# Shaping a nanobody against ArdR

The target is ArdR, an antirestriction protein from Marinobacter, and the sequence used here may be just one domain of it.

Target sequence: MNDHTNCIRLAQAWRDDRPQLAGTGFVVVCNDQSCGWINMIRNPECWAPGCIAVGTNGDLWQAMGGNDYDGAARWERITHTTENDQ

Starting nanobody: QVQLVESGGGLVQAGGSLRLSCAASGYISGSRMMGWFRQAPGKEREGVAAMNTYTGSTLYADSVKGRFTISRDKGKNTVYLQMDSLKPEDTATYYCAAGGPGLDALEWMQWGQGTQVTVSS

The predicted pose of the binder on its target:
Amino acid sequence: MNDHTNCIRLAQAWRDDRPQLAGTGFVVVCNDQSCGWINMIRNPECWAPGCIAVGTNGDLWQAMGGNDYDGAARWERITHTTENDQ
Amino acid sequence: QVQLVESGGGLVQAGGSLRLSCAASGYISGSRMMGWFRQAPGKEREGVAAMNTYTGSTLYADSVKGRFTISRDKGKNTVYLQMDSLKPEDTATYYCAAGGPGLDALEWMQWGQGTQVTVSS
């Protein structure tokens, strides 16, 4: 189970410099690096599998399927963001 | 970190051609899209052309369709913008970028420093 705290922090750091985008859209974080911003979930093929789109209010999506060459096949919403114990 | 470096700008007469190059030094993590944007003085930065550098899919602004062609060097993170039938209205600083997926500059997070294209009448 991945801990998404770091991508949330990276997305917030990016938004802090851009107040006009702070409440909207998704910051795309890949390999612990902010890589882009999208206004809505779309075009998974533009991103490597494993990238996380970080929305607001805990709205997280992961680029899934496909391969590193062709990009991801789909976005899938993450329904559990973190678990501290079993 | 990735660094995007544009080259190929210059002064050209209307009707002429230029080819811009953009090389990514380092690895562009995550994004499969590279694109060209431009900004004339006093205007907003606008998207010109974008390409998924892995699949080859392209997007163009209506104002450049049929005149500009984005292309890539397969096996490298390098894209080109062939600009034909240039008009004075094409005068701008041209920026290479990585991000995507559309032509909205707000969607693009990694930018080059720009190269000047000036089209004289």
């Amino acid at each position: 189970m991945n801990d998404h705290t770091n991508c949330i922090r990276l997305a917030q750091a990016w938004r802090d410099d851009r107040p006009q985008l702070a409440g909207t859209g998704f910051v795309v974080v890949c390999n612990d690096q902010s890589c882009g911003w999208i206004n809505m979930i779309r075009n998974p093929e533009c991103w490597a599998p494993g990238c996380i789109a970080v929305g607001t209010n805990g709205d997280l999506w992961q680029a899934m399927g496909g391969n590193d060459y062709d990009g991801a096949a789909r976005w899938e919403r993450i329904t559990h963001t973190t678990e501290n114990d079993q | 970190q990735v660094q995007l470096v544009e080259s190929g700008g210059g002064l050209v007469q209307a009707g002429g051609s230029l080819r811009l190059s953009c090389a990514a030094s380092g690895y562009i993590s995550g994004s499969r899209m590279m694109g060209w944007f431009r900004q004339a003085p006093g205007k907003e930065r606008e998207g010109v052309a974008a390409m998924n550098t892995y699949t080859g899919s392209t997007l163009y602004a209506d104002s450049v369709k049929g005149r500009f062609t984005i292309s890539r060097d397969k096996g490298k993170n390098t894209v080109y913008l062939q600009m034909d039938s240039l008009k004075p209205e094409d005068t701008a600083t041209y920026y290479c970028a990585a991000g995507g997926p559309g032509l909205d500059a707000l969607e693009w997070m990694q930018w080059g420093q720009g190269t000047q294209v000036t089209v004289s009448s």

The site on ArdR includes the strand running from Q33 to I38, the helix residues W14 and L21, the stretch from R42 to A48, and an acidic loop from D68 to G71. The nanobody meets it mainly through its three binding loops, CDR1, CDR2 and CDR3. Residues are numbered sequentially along each chain, without an antibody numbering scheme.

Every structure and outcome here is a computed prediction, not a lab measurement. Each round makes one or more replacements in the template, meaning the best nanobody so far.

1. Should G30→K + G99→Y bind ArdR worse than the template? Yes, it is predicted to. In the template, CDR1's G30 forms a backbone hydrogen bond with target A48, while CDR3's G99 only grazes target C35 and W47. The variant cannot be placed reliably. Glycine fits tight spaces and unusual backbone angles, so one or both positions may lack room for a large side chain.

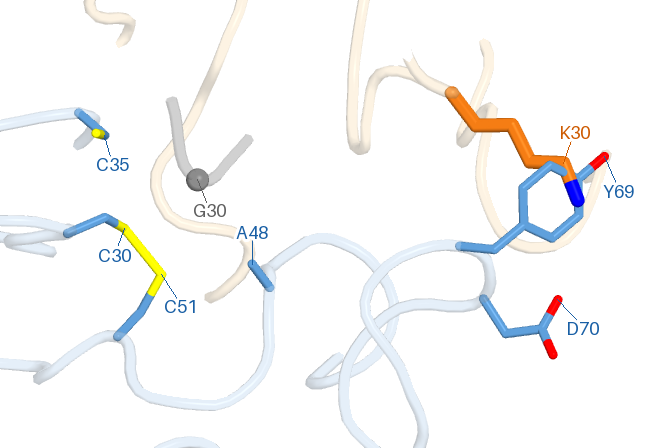
G30→K overlaid on the template's pose near target C30, C35 and A48, with the old side chain gray, the new one orange and target residues blue. Only one of the repeated predictions is pictured each time, with dashes for its possible hydrogen bonds; a bond that most other predictions lack is treated as absent in the text.

2. What does L106→E do to binding? The predicted effect is unfavourable. L106 in CDR3 rests against target L21 and W37, and no dependable pose emerges with glutamate. A charged group is probably a poor substitute for leucine on this greasy patch.

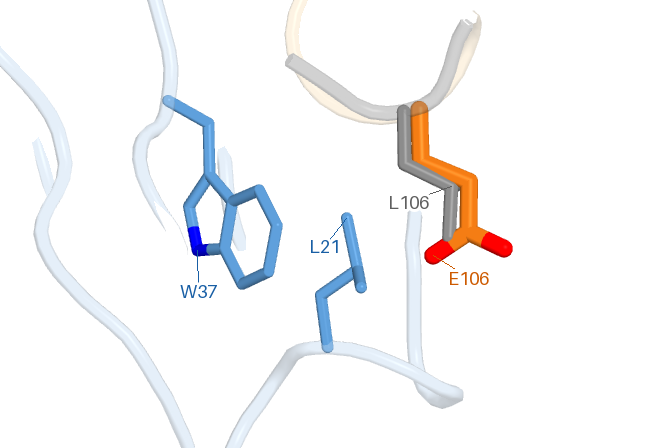
L106→E overlaid on the template's pose, beside target L21 and W37.

3. Can we order S31→R without worrying about losing binding? No, binding is expected to drop. The small S31 in CDR1 sits against target W47, and the arginine variant's placement is uncertain. Arginine may simply be too long for the space beside that ring.

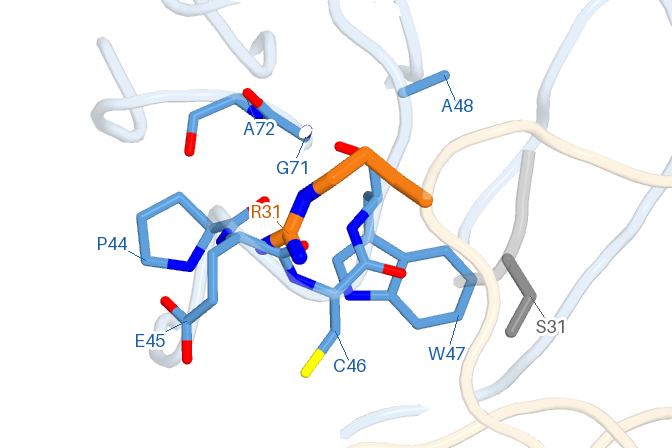
S31→R overlaid on the template's pose, near target C46, W47 and D70.

4. Should we prioritize P101→N + G102→T? No, predicted binding falls. In CDR3, P101 nestles against target I38, R42, N43 and C46, while G102 just brushes R42. The variant has no clear binding geometry. Proline and glycine both shape turns, so the pair of replacements may disturb the loop as well as its packing.

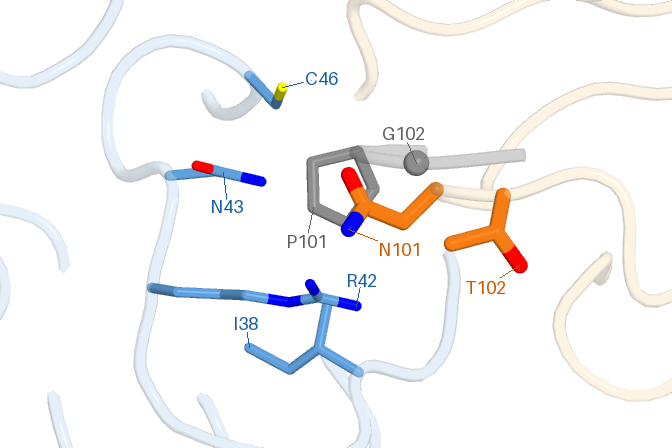
P101→N + G102→T with target I38, R42, N43 and C46.

5. Would P101→A + M109→H make binding worse or better? Worse, by prediction. Along with the proline, this removes CDR3's M109, which lies across target W14, S34, C35 and G36. Histidine is more polar and less pliable and may suit that surface poorly, but without a trustworthy pose or separate tests, neither replacement can take the blame.

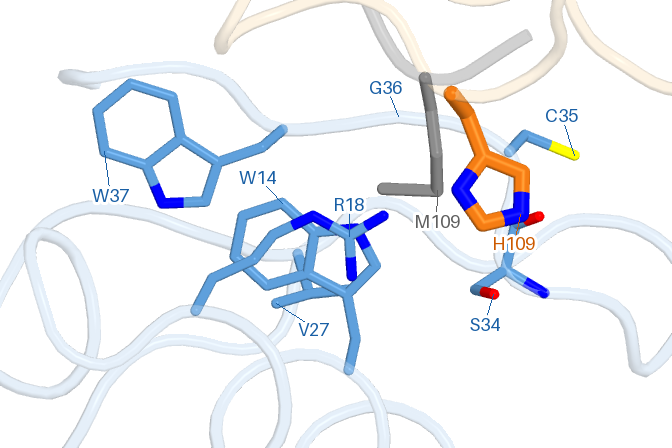
M109→H near target W14 and the strand from S34 to W37.

6. Should we expect G30→Y + R32→I to bind worse than the template? Yes, it is computed to be weaker. R32 in CDR1 pairs its backbone with target C46, hydrogen-bonds to the backbone of D68 and leans on W47 and A48. The variant's contacts are unresolved. Isoleucine lacks arginine's reach and charge, and tyrosine may crowd position 30, so either could be responsible.

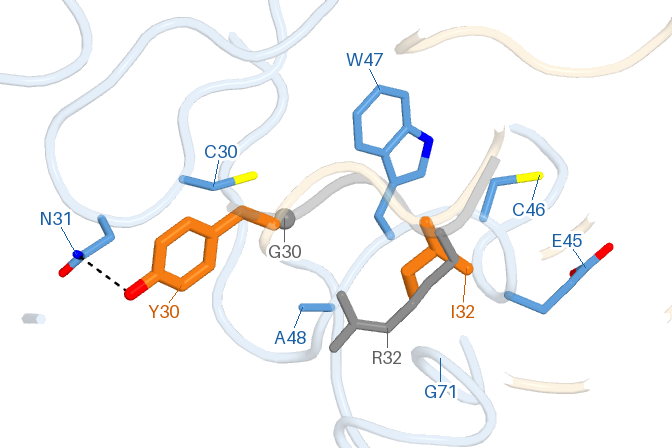
G30→Y + R32→I near target C30, C46, W47 and A48.

7. How does N52→S affect binding? Modelled binding suffers. N52 in CDR2 hydrogen-bonds to the backbone of target E45, and the serine variant finds no convincing pose. Serine can also form hydrogen bonds, but it is shorter and may not span the gap.

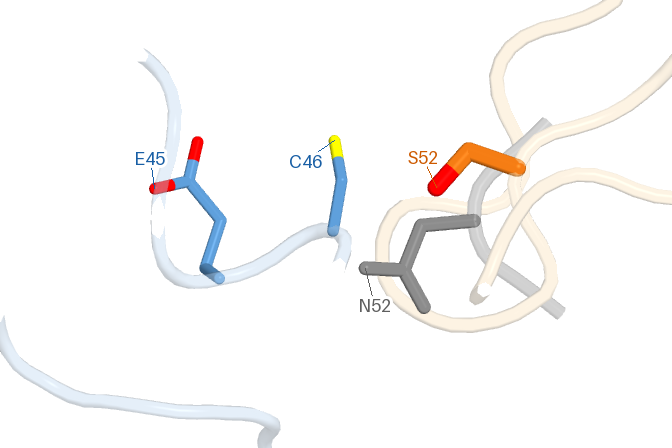
N52→S beside target E45 and C46.

8. Is P101→S + M109→L safe to order? No, the prediction is a loss of binding. The template's contacts around target I38 and W14 are again at stake, and the variant cannot be positioned with confidence. Leucine keeps position 109 hydrophobic, which casts suspicion on losing the proline, as in rounds 4 and 5, though P101 is never replaced alone.

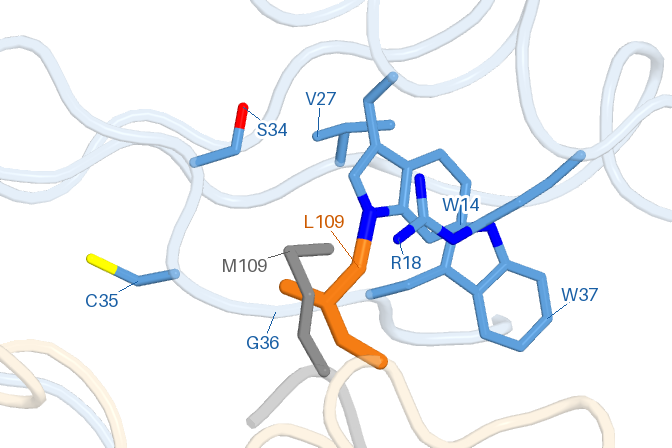
M109→L near target W14, V27 and S34 to W37.

9. Does S29→N + Y54→Q deserve priority? Yes, predicted binding rises, and this becomes the template. S29 in CDR1 hydrogen-bonds to target N31. Asparagine keeps that bond, adds others to Q33 and the backbone of C30, and touches C30 and C35. In CDR2, glutamine meets target Y69 as the tyrosine does, while the binder's R32 trades contact with A48 for G71. The richer network at position 29 is a plausible cause, but the replacements are not tested apart.

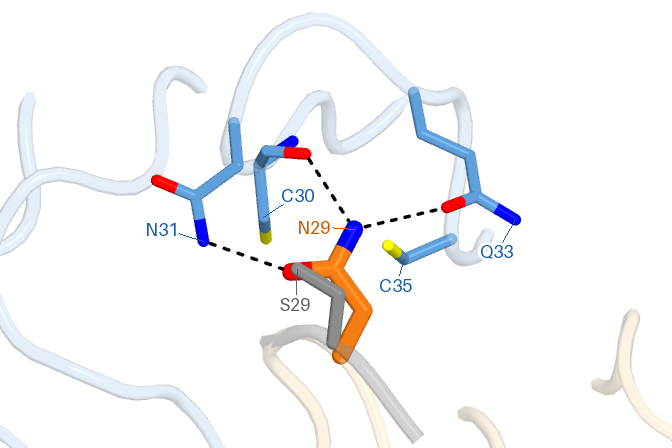
S29→N with target C30, N31, Q33 and C35.

10. Would M33→V + E107→D weaken binding or strengthen it? It is predicted to weaken it greatly. M33 in CDR1 contacts target C46, and E107 in CDR3 lies against W37 while forming a salt bridge with R42. The variant yields no reliable pose. Both replacements keep the general chemistry but shorten the side chain, suggesting that reach matters at one or both positions.

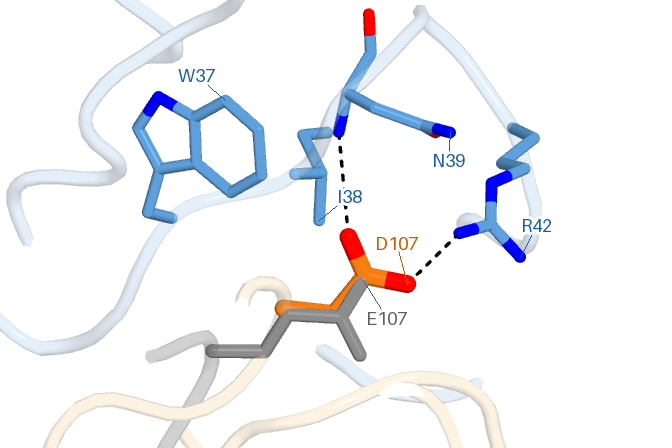
E107→D with target W37, I38, N39 and R42.

11. Should N52→K + T53→I bind worse than the template? No, it is expected to bind better, and both replacements carry forward. Lysine exchanges asparagine's hydrogen bond to the backbone of target E45 for a salt bridge with its side chain, and packs along E45 and C46. Position 53 makes no lasting target contact before or after. That points toward the lysine, although isoleucine could help indirectly by shaping CDR2.

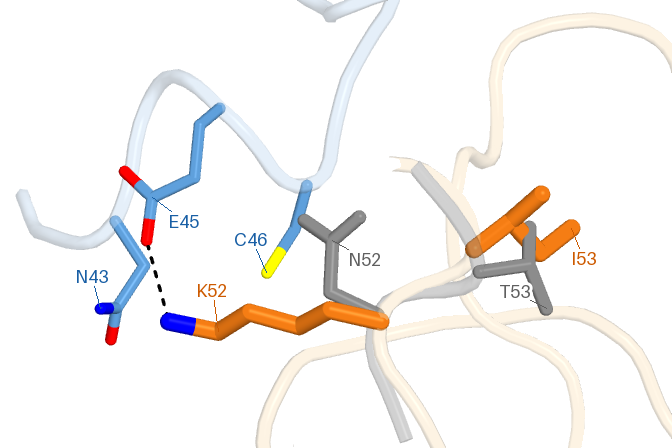
N52→K + T53→I near target N43, E45 and C46.

12. What is the effect of Q54→N? It is strongly unfavourable in the prediction. In this template, Q54 rests against target D70. The shorter asparagine contacts Y69 and hydrogen-bonds to the backbones of Y69 and D70. These contacts do not explain the loss, a reminder that extra hydrogen bonds need not mean a better design.

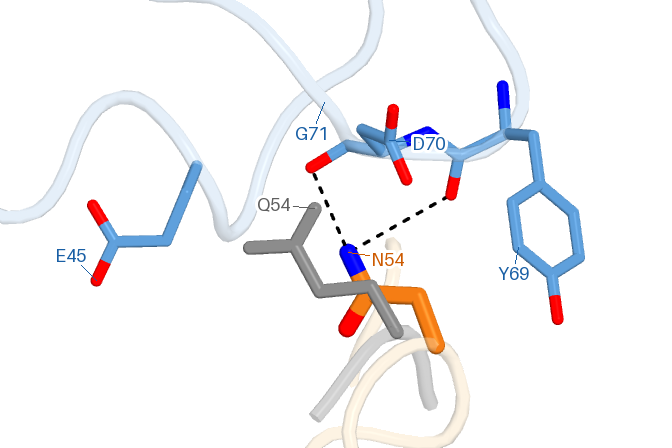
Q54→N near target E45, Y69, D70 and G71.

13. Can we order S31→V + K52→W without risking binding? No, a large drop is predicted. Valine keeps the contact with target W47 and adds C35. Tryptophan still lies against E45 and C46 but cannot form the salt bridge. Elsewhere, the binder's L106 gains contact with target W37, and its Y27 loses a hydrogen bond to D68. Lost charge or added bulk could each be the cost.

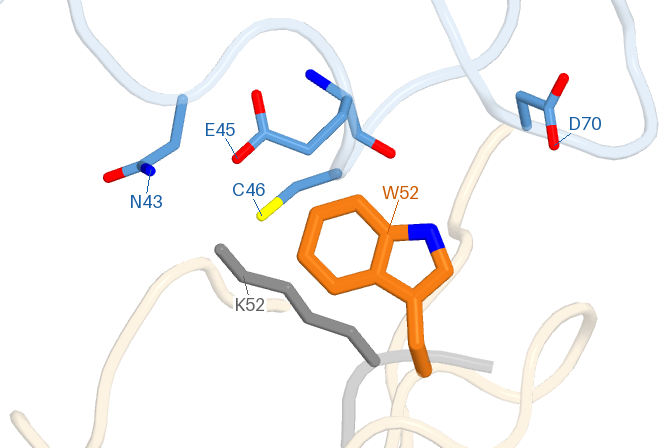
K52→W near target N43, E45, C46 and D70.

14. Should S31→G + E107→Q move up the queue? No, computed binding falls sharply. Glycine only skims target C46 and W47, where serine sits snugly on W47. Glutamine stays against target W37 but loses the salt bridge to R42. Together with round 10, this hints that position 107 needs both length and charge, though a second replacement clouds each comparison.

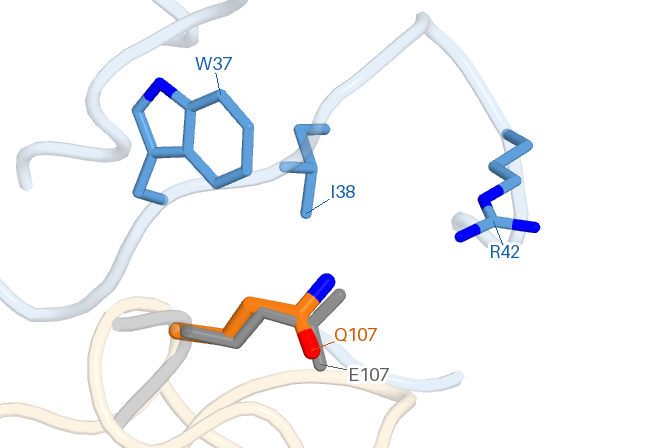
E107→Q with target W37, I38 and R42.

15. Would M109→F make a worse binder or a better one? A better one, by prediction, and it becomes the template. Phenylalanine covers the same target residues as methionine, W14 and S34 through W37. With no new partners, the gain probably comes from fit: a flat, rigid ring suits a surface made of tryptophans and the backbone around a glycine.

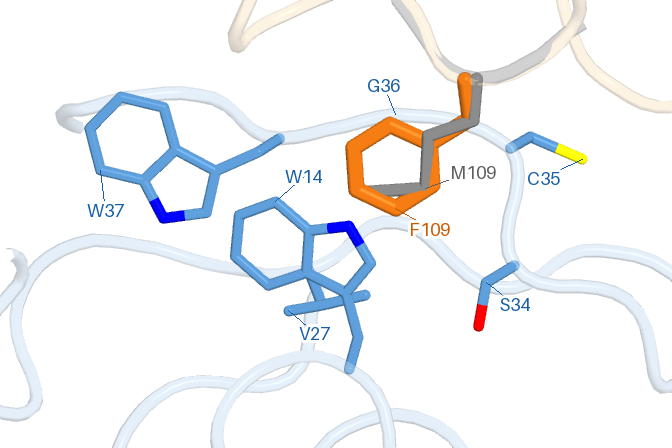
M109→F with target W14, V27 and S34 to W37.

16. Is F109→W likely to bind worse than the template? Yes, it is modelled as far worse. Tryptophan keeps most of phenylalanine's partners, reaches target R18 and hydrogen-bonds to the backbone of S34, but loses contact with W37. The larger ring may have to shift out of the position that suits phenylalanine.

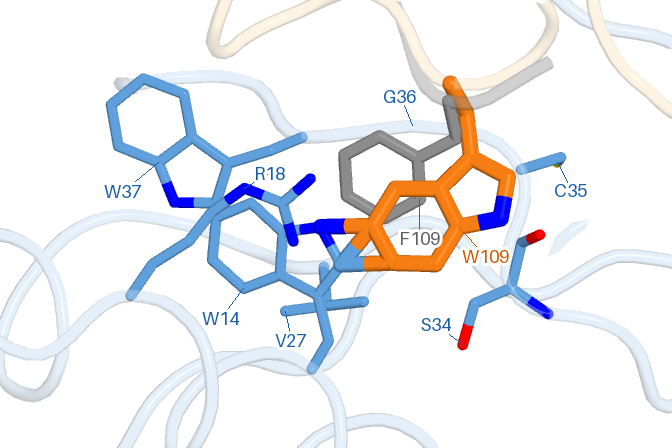
F109→W with target W14, R18 and S34 to W37.

17. How does binding respond to R32→K + Q54→S? Predicted binding improves, and both replacements are kept. Lysine preserves arginine's backbone bond with target C46, its packing against C46 and W47, and its salt bridge with D68. It adds contact with A48 and G71 and a hydrogen bond to D68's backbone. Serine touches target Y69, as glutamine does in this template. Meanwhile, the binder's K52 gives up its E45 salt bridge and bonds to the backbone of D70. The pair may seat the nanobody better against the acidic loop, but their shares cannot be separated.

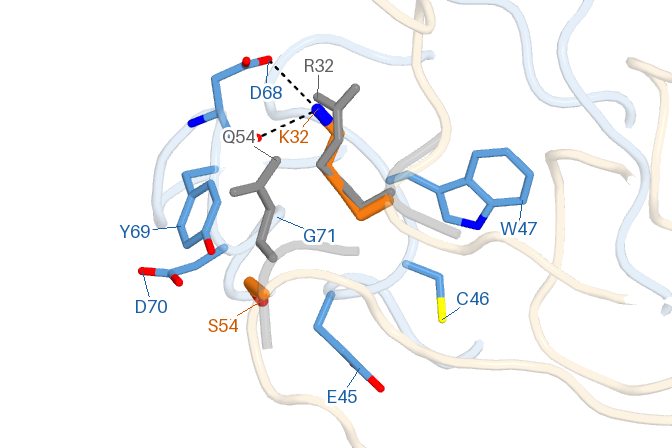
R32→K + Q54→S with target C46, W47 and D68 to G71.

The best design is the one from round 17, carrying S29→N + R32→K + N52→K + T53→I + Y54→S + M109→F. It is predicted to bind far better than the starting nanobody, and its interface is modelled with confidence.

Final nanobody: QVQLVESGGGLVQAGGSLRLSCAASGYINGSKMMGWFRQAPGKEREGVAAMKISTGSTLYADSVKGRFTISRDKGKNTVYLQMDSLKPEDTATYYCAAGGPGLDALEWFQWGQGTQVTVSS

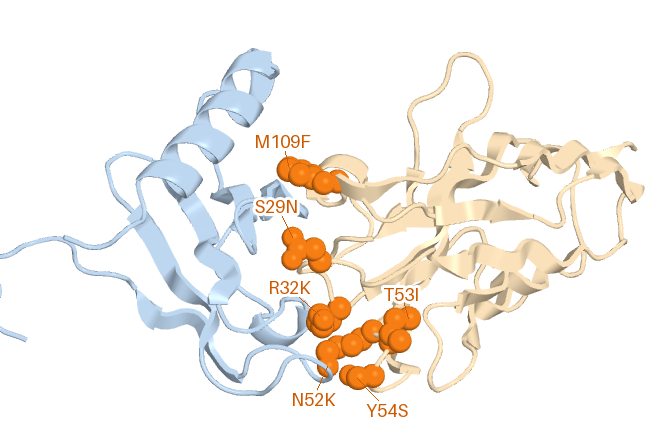
The final complex, with ArdR pale blue, the nanobody pale orange and side chains that differ from the start shown as orange spheres.

So what does ArdR want from a binder? In CDR3, the predictions favor hydrophobic cover for target W14, L21 and W37, supplied by leucine at 106 and phenylalanine at 109. They also favor keeping P101 against target I38 and C46, and E107, which pairs with the backbone of target W37 and the charge of R42.

In CDR1 and CDR2, the favored design has hydrogen-bonding side chains at 27 and 29, small residues at 30 and 31 beside target A48 and W47, and methionine at 33 against C46. Lysines at 32 and 52 face the acidic region around target E45, D68 and D70, with serine at 54 beside Y69. Many of these preferences rest on paired replacements, so they are best read as combinations.

The clearest things to avoid come from single replacements: glutamate at 106, arginine at 31, serine at 52, asparagine at 54 and tryptophan at 109. Across this site, the predictions appear to reward a side chain of suitable size and shape more than one that simply adds hydrogen bonds.